Designing a minibinder against a Microlunatus HPt domain-containing protein

How can a small protein cover a helical surface that mixes greasy side chains, exposed glycines and charged arginines? It must fill hollows without crowding them and give polar groups partners in exchange for the water they lose. Our target is an HPt domain-containing protein from Microlunatus, and the starting binder, of 93 residues, meets it with two helices and their connecting loop. Every structure and effect here comes from computation, not measurement.

Target: MSETESRSPESGPKEPISRLLATIAGQARRTNQVRIEQLRAALERAGEHGLDRAGWGVAERTAHQLAGSAGTFGFAGVSERARQLEHFFADTAGTTPDPERLTAARVALEEASAQLADDLQLDY

Starting binder: MSLKEKAKKMVRKGAWIIYELLKDIAFENMKSDEDAKEFVNFIVDGTVKHVLKENPEFLEKGLTEEDILEIKEEIRKELLEDYRKELKERAEQ

In silico complex, binder last:
Amino acid sequence: MSETESRSPESGPKEPISRLLATIAGQARRTNQVRIEQLRAALERAGEHGLDRAGWGVAERTAHQLAGSAGTFGFAGVSERARQLEHFFADTAGTTPDPERLTAARVALEEASAQLADDLQLDY
Amino acid sequence: MSLKEKAKKMVRKGAWIIYELLKDIAFENMKSDEDAKEFVNFIVDGTVKHVLKENPEFLEKGLTEEDILEIKEEIRKELLEDYRKELKERAEQ
């Protein structure tokens, strides 16, 4: 069935499941973009000035939320990279980060950011 | 039926469909109670946005922000209650 009621206006055909799911996933994506920016700022501070105790906790929790949300709403690659970030913040909390681990965390963040940013420009 | 009740019925139907579709994946990825609340919030918030976009007459005819918040809260409660029950049942297996 190739024809849809969407070309016939206003009769209000019921939302196909895929369009509703895309709306929900799009909202999750936008929320996760904010989390990416928060994590970017946290990594910058960790490399320059350090984070206070609350800052380490917030970053770990933010990475946890990103991983779960991304994994559930169709962004498995982002979820994987967020798990790496979660472990980085948990392991490094309150210490000076190992430079090699910090570099790996920054790479993971930017890979996750790139994957989410590609879809932001399309507006579902 | 009132404007609010009509909107609520549409949101409930959509939210439950998506919840049922995703809950098994969510159990693998969103296991804590805090995660459960977020999972439900994304579904309900997105469903409301979708319903209002596809049915602009709700806002045009006077559906208020308070009405929308009440609809969201009621359906969040329904889904979260079910998700918690499912978590318990899976833990018992």
């Amino acid at each position: 069935m190739s024809e849809t009621e969407s070309r016939s206006p206003e009769s209000g055909p019921k939302e196909p499941i895929s369009r509703l799911l895309a709306t929900i996933a799009g909202q999750a994506r936008r929320t996760n973009q904010v989390r990416i920016e928060q994590l970017r700022a946290a990594l910058e501070r960790a490399g320059e000035h350090g984070l206070d105790r609350a800052g380490w906790g917030v970053a770990e929790r933010t990475a946890h939320q990103l991983a779960g949300s991304a994994g559930t709403f169709g962004f498995a690659g982002v979820s994987e990279r967020a798990r790496q970030l979660e472990h980085f913040f948990a392991d490094t909390a309150g210490t000076t980060p190992d430079p090699e681990r910090l570099t790996a965390a920054r790479v993971a963040l930017e890979e996750a950011s790139a994957q989410l940013a590609d879809d932001l420009q399309l507006d579902y | 039926m009132s404007l609010k009740e009509k909107a609520k019925k549409m949101v409930r139907k959509g939210a439950w469909i998506i919840y049922e579709l995703l809950k098994d994946i969510a159990f693998e990825n969103m296991k804590s109670d805090e995660d459960a609340k977020e999972f439900v919030n994304f579904i309900v918030d997105g469903t409301v946005k979708h319903v209002l976009k596809e049915n602009p007459e709700f806002l045009e005819k006077g559906l208020t922000e308070e009405d929308i918040l009440e609809i969201k809260e009621e359906i969040r409660k329904e889904l979260l209650e079910d998700y918690r029950k499912e978590l318990k049942e899976r833990a018992e297996q």

Each variant is compared with the template, the best design so far. Substitutions are always in the binder.

1. Binder T47, in helix 2, rests against target L20. How does T47L rate as a change to binding? Result: Most likely neutral, by prediction. Leucine reaches target I24 as well, and binder E38 gains a hydrogen bond to target S69, but binder H50 loses target T23. These changes may cancel.

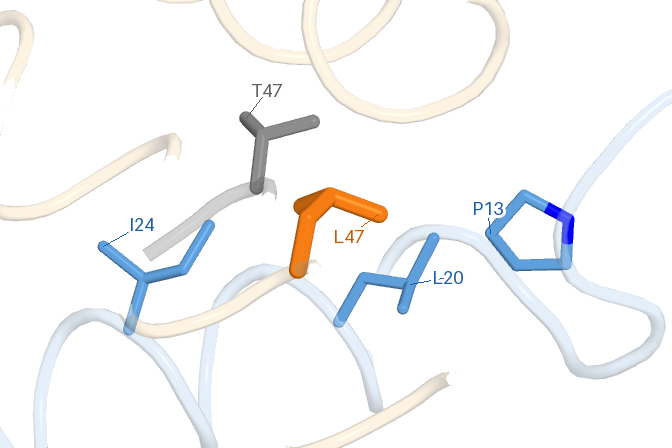
T47L beside target P13, L20 and I24, with the old side chain gray, the new one orange and target residues blue. The close-ups each come from a single predicted structure, whose polar contacts are dashed; the text follows the consensus of the predictions, so the two can differ.

2. Binder E38, in helix 2, forms a salt bridge with target R35. Does binding go down after E38Y? Result: Yes, it is predicted to fall sharply. The binder no longer has a reliable placement, so new contacts cannot be read. Losing the charge pair is a plausible cause.

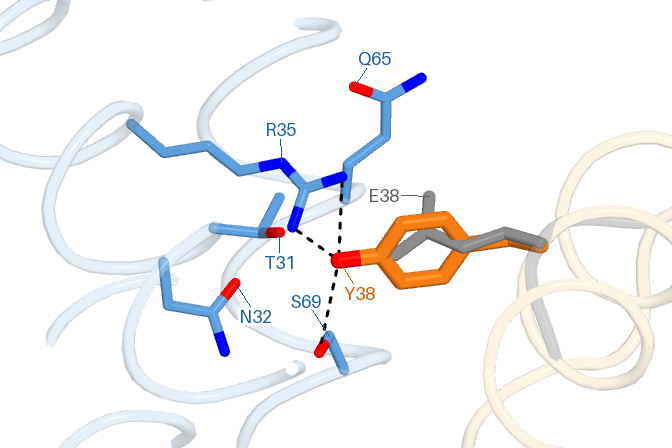
E38Y with target T31, N32, R35, Q65 and S69.

3. Binder N29, in helix 1, lies over target G68 and G71. What happens to binding with N29Y? Result: Predicted binding improves, and this variant becomes the template. Tyrosine keeps both glycines and reaches target S79. Binder F42 gains target S69, while binder E34 loses its hydrogen bond to target Q65. Glycines leave a helix backbone exposed, which probably suits a flat ring.

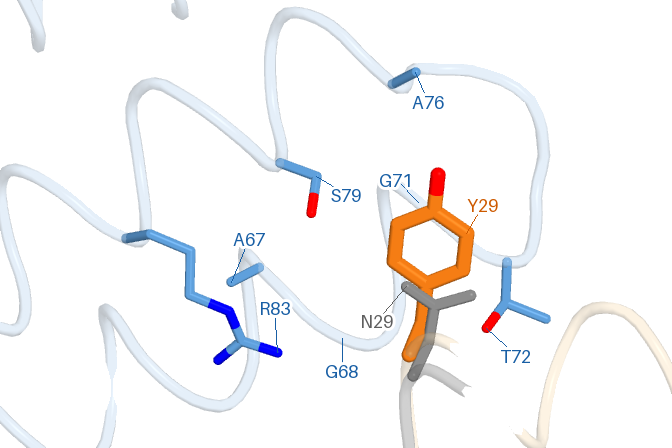
N29Y with target A67, G68, G71, T72, A76, S79 and R83.

4. Binder E38 still pairs with target R35. Would E38K strengthen the grip? Result: No, the predicted grip is far weaker. The model finds no dependable arrangement for the complex. Lysine presumably replaces attraction to the arginine with repulsion.

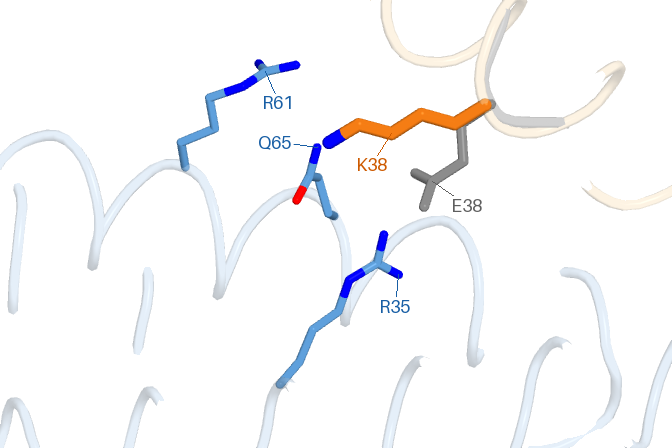
E38K laid onto the template's pose, with target R35, R61 and Q65.

5. Valine is a small, uncharged alternative to binder E38, the partner of target R35. How does E38V rate? Result: Very harmful, the prediction says. Valine only grazes target R35 and Q65, and binder F42 loses target S69. Since valine is neither bulky nor positive, the missing carboxylate looks like the common problem.

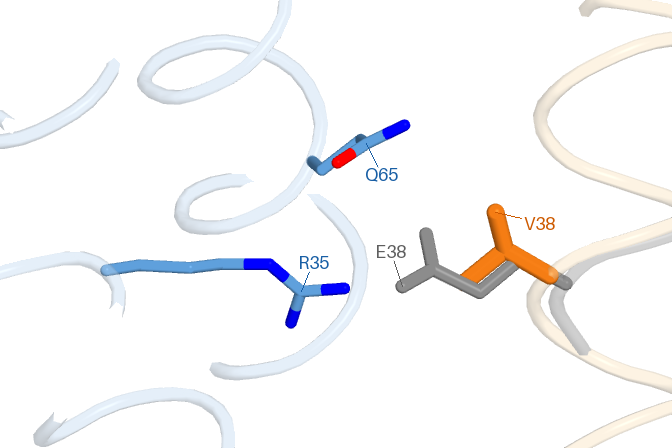
E38V with target R35 and Q65.

6. Binder F42, in helix 2, touches target A28, T31, S69 and F73. Does F42Q lower binding? Result: No, computed binding stays about level. Glutamine keeps F73 and hydrogen-bonds to S69, though binder F39 loses target F73. The polar bond may offset the lost packing.

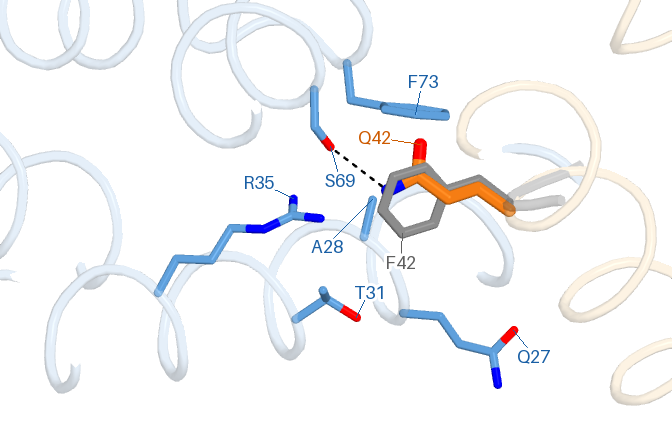
F42Q with target Q27, A28, T31, R35, S69 and F73.

7. Binder H50, in helix 2, sits against target R19, L20 and T23. What does H50Y do to binding? Result: Binding is predicted to improve, and the template now carries N29Y/H50Y. Tyrosine touches the same residues, so the contacts alone do not explain the gain. Its larger ring may cover the leucine and the arginine's hydrocarbon stem better.

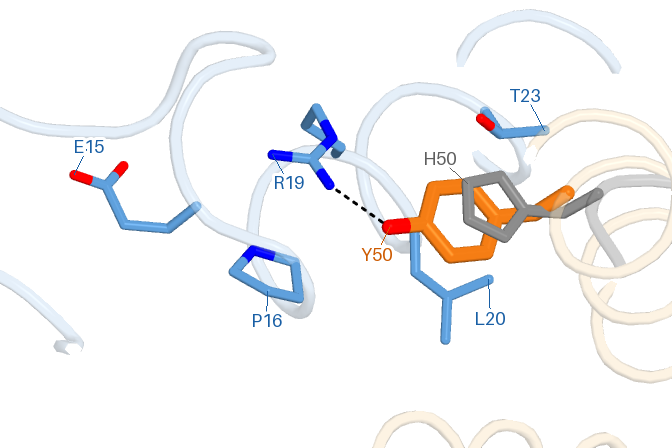
H50Y with target E15, P16, R19, L20 and T23.

8. Binder M30, in the loop, nestles against target G68, S69 and T72. Would M30Y tighten the hold? Result: No, the modelled hold weakens. Tyrosine keeps those contacts and hydrogen-bonds to the S69 backbone, but binder I25, Y29 and F42 lose target T72, S79 and S69, respectively. The rigid ring seems to win its bond by displacing its neighbors.

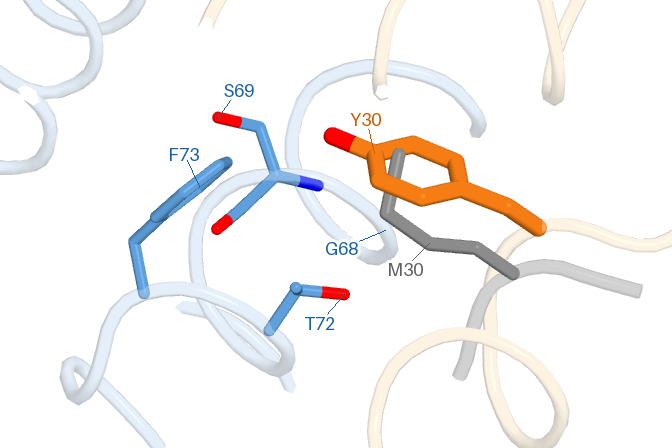
M30Y with target G68, S69, T72 and F73.

9. Binder K49, in helix 2, lies along target T23 and Q27. How should K49E be rated? Result: Roughly neutral in the model. Glutamate keeps T23 and hydrogen-bonds to Q27, which binder F42 now touches too. Charge appears to matter little here.

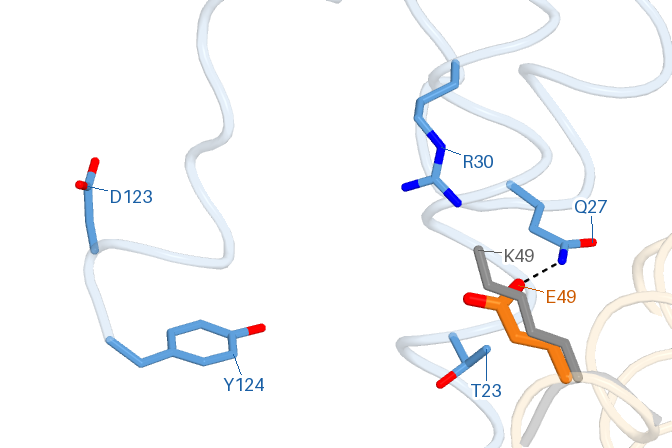
K49E with target T23, Q27, R30, D123 and Y124.

10. Binder T47 still rests on target L20. Is binding reduced by T47S? Result: Yes, a large drop is predicted. Serine scarcely reaches target L20 and I24. It retains threonine's hydroxyl but lacks its methyl, and leucine was tolerated, so nonpolar bulk is probably what this spot requires.

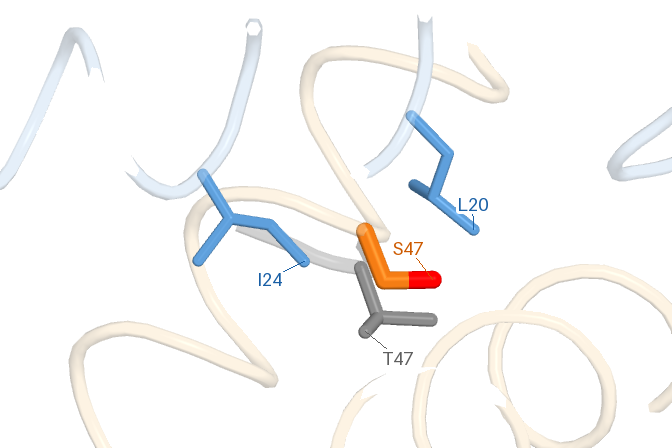
T47S with target L20 and I24.

11. Binder M30 covers target G68, S69 and T72. What becomes of binding with M30G? Result: Predicted binding deteriorates. Glycine makes no lasting contact with the target and may loosen the loop. Together with M30Y, this suggests a space that needs filling, but with something slimmer than a ring.

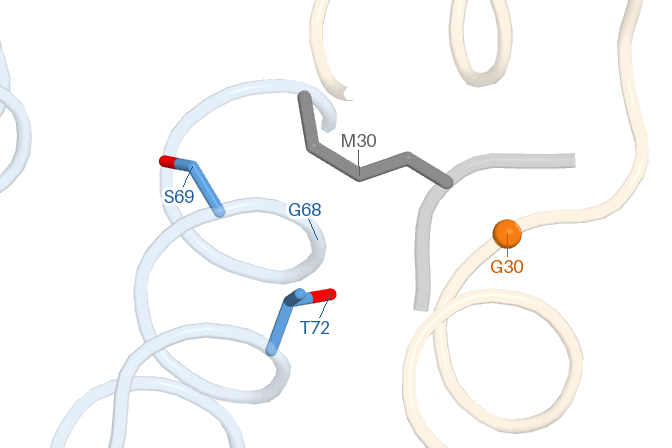
M30G with target G68, S69 and T72.

12. Binder F42 spans target A28, T31, S69 and F73. Would F42L give a firmer grip? Result: No, the computed grip stays roughly where it was. Leucine retains only A28, and binder F39 loses target F73. The contacts do not explain why this costs so little, but as with F42Q, the ring seems dispensable.

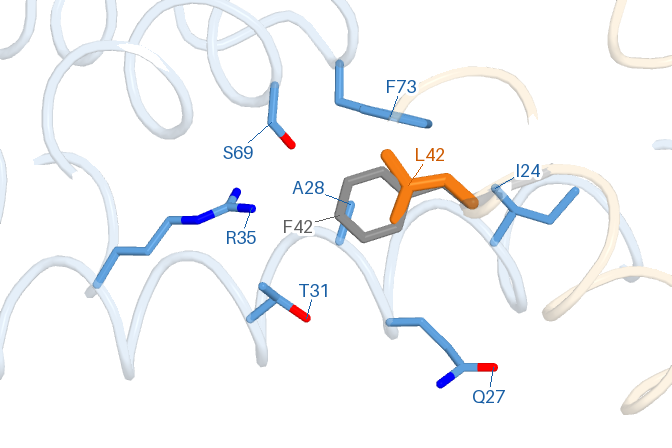
F42L with target I24, Q27, A28, T31, R35, S69 and F73.

13. Binder E54, in helix 2, formed a salt bridge with target R19 in the starting design but has no stable partner in the template. How does E54Y rate? Result: Expected to be about neutral. Tyrosine leans on R19, while binder F39 loses target F73. A contact at the rim of the site may simply be worth little.

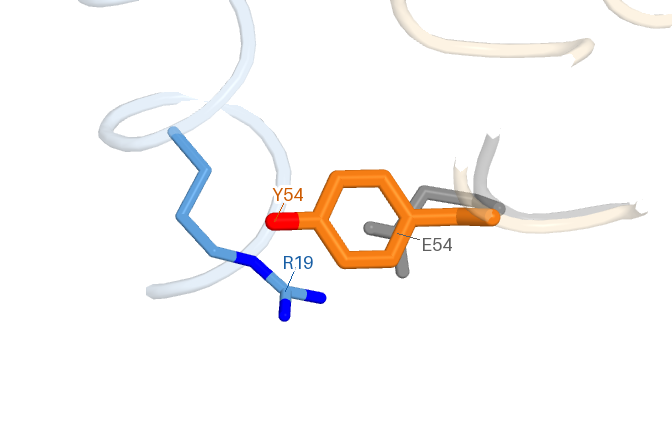
E54Y with target R19.

14. Binder K49 touches target T23 and Q27. Does binding fall with K49R? Result: No, it is predicted to hold about steady. Arginine keeps both and hydrogen-bonds to Q27, but it approaches the positive target R30, and binder G46 loses its backbone hydrogen bond to Q27. Gains and losses plausibly balance.

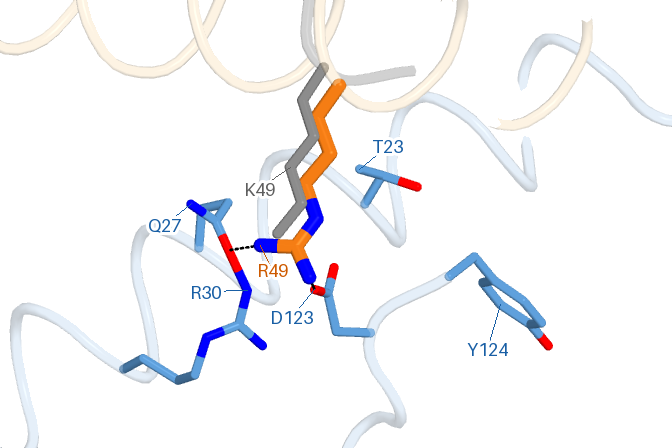
K49R with target T23, Q27, R30, D123 and Y124.

15. Binder Y29 covers target G68, G71 and S79. What happens to binding with Y29K? Result: Modelled binding deteriorates greatly. Lysine keeps only G71, binder D35 loses its packing against target H64, and binder F42 loses target S69. A flexible, charged chain probably covers this flat patch less well than a ring or neutral asparagine.

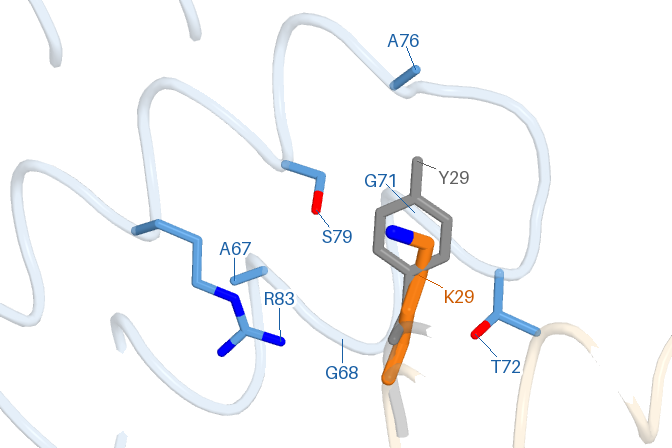
Y29K with target A67, G68, G71, T72, A76, S79 and R83.

16. Leucine is close in size to binder E38, which pairs with target R35. Would E38L strengthen binding? Result: No, predicted binding is much weaker. Leucine touches target Q65 instead, and binder E34 regains its hydrogen bond to Q65, while binder F39 loses target F73. Matching size apparently cannot replace the negative charge.

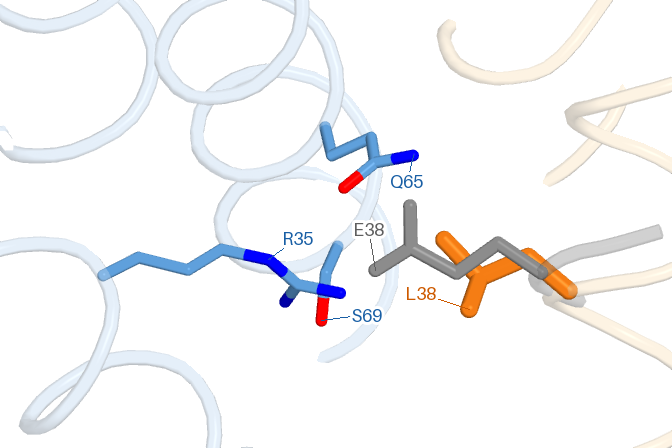
E38L with target R35, Q65 and S69.

The best design carries N29Y/H50Y. Its modelled interface is confident, and it is predicted to bind far better than the starting binder.

Final binder: MSLKEKAKKMVRKGAWIIYELLKDIAFEYMKSDEDAKEFVNFIVDGTVKYVLKENPEFLEKGLTEEDILEIKEEIRKELLEDYRKELKERAEQ

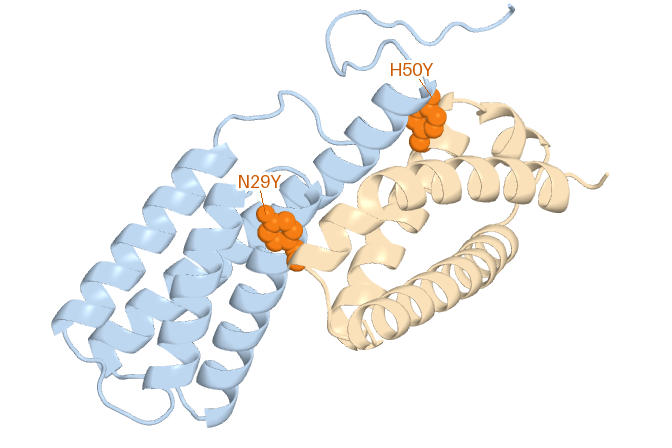
The whole final complex, with the target pale blue, the binder pale orange and the side chains changed from the start as orange spheres.

What, then, does this target want? The predictions favor glutamate at binder position 38, facing target R35, where aromatic, aliphatic and positive replacements all cost heavily. They favor tyrosine at 29, over target G68 and G71, and at 50, against target R19, L20 and T23. Position 47 needs some nonpolar bulk against target L20, from threonine or leucine, and position 30 does best with flexible methionine. Binder I17, I18, L22, I25 and F39 supply further hydrophobic contact, and D35 hydrogen-bonds to target H64, though none of these was varied.

Positions 42, 49 and 54 tolerate the substitutions tried, without clear gain. The predictions argue against removing the acid at 38, shrinking 47 to serine, placing lysine at 29, or putting either glycine or tyrosine at 30.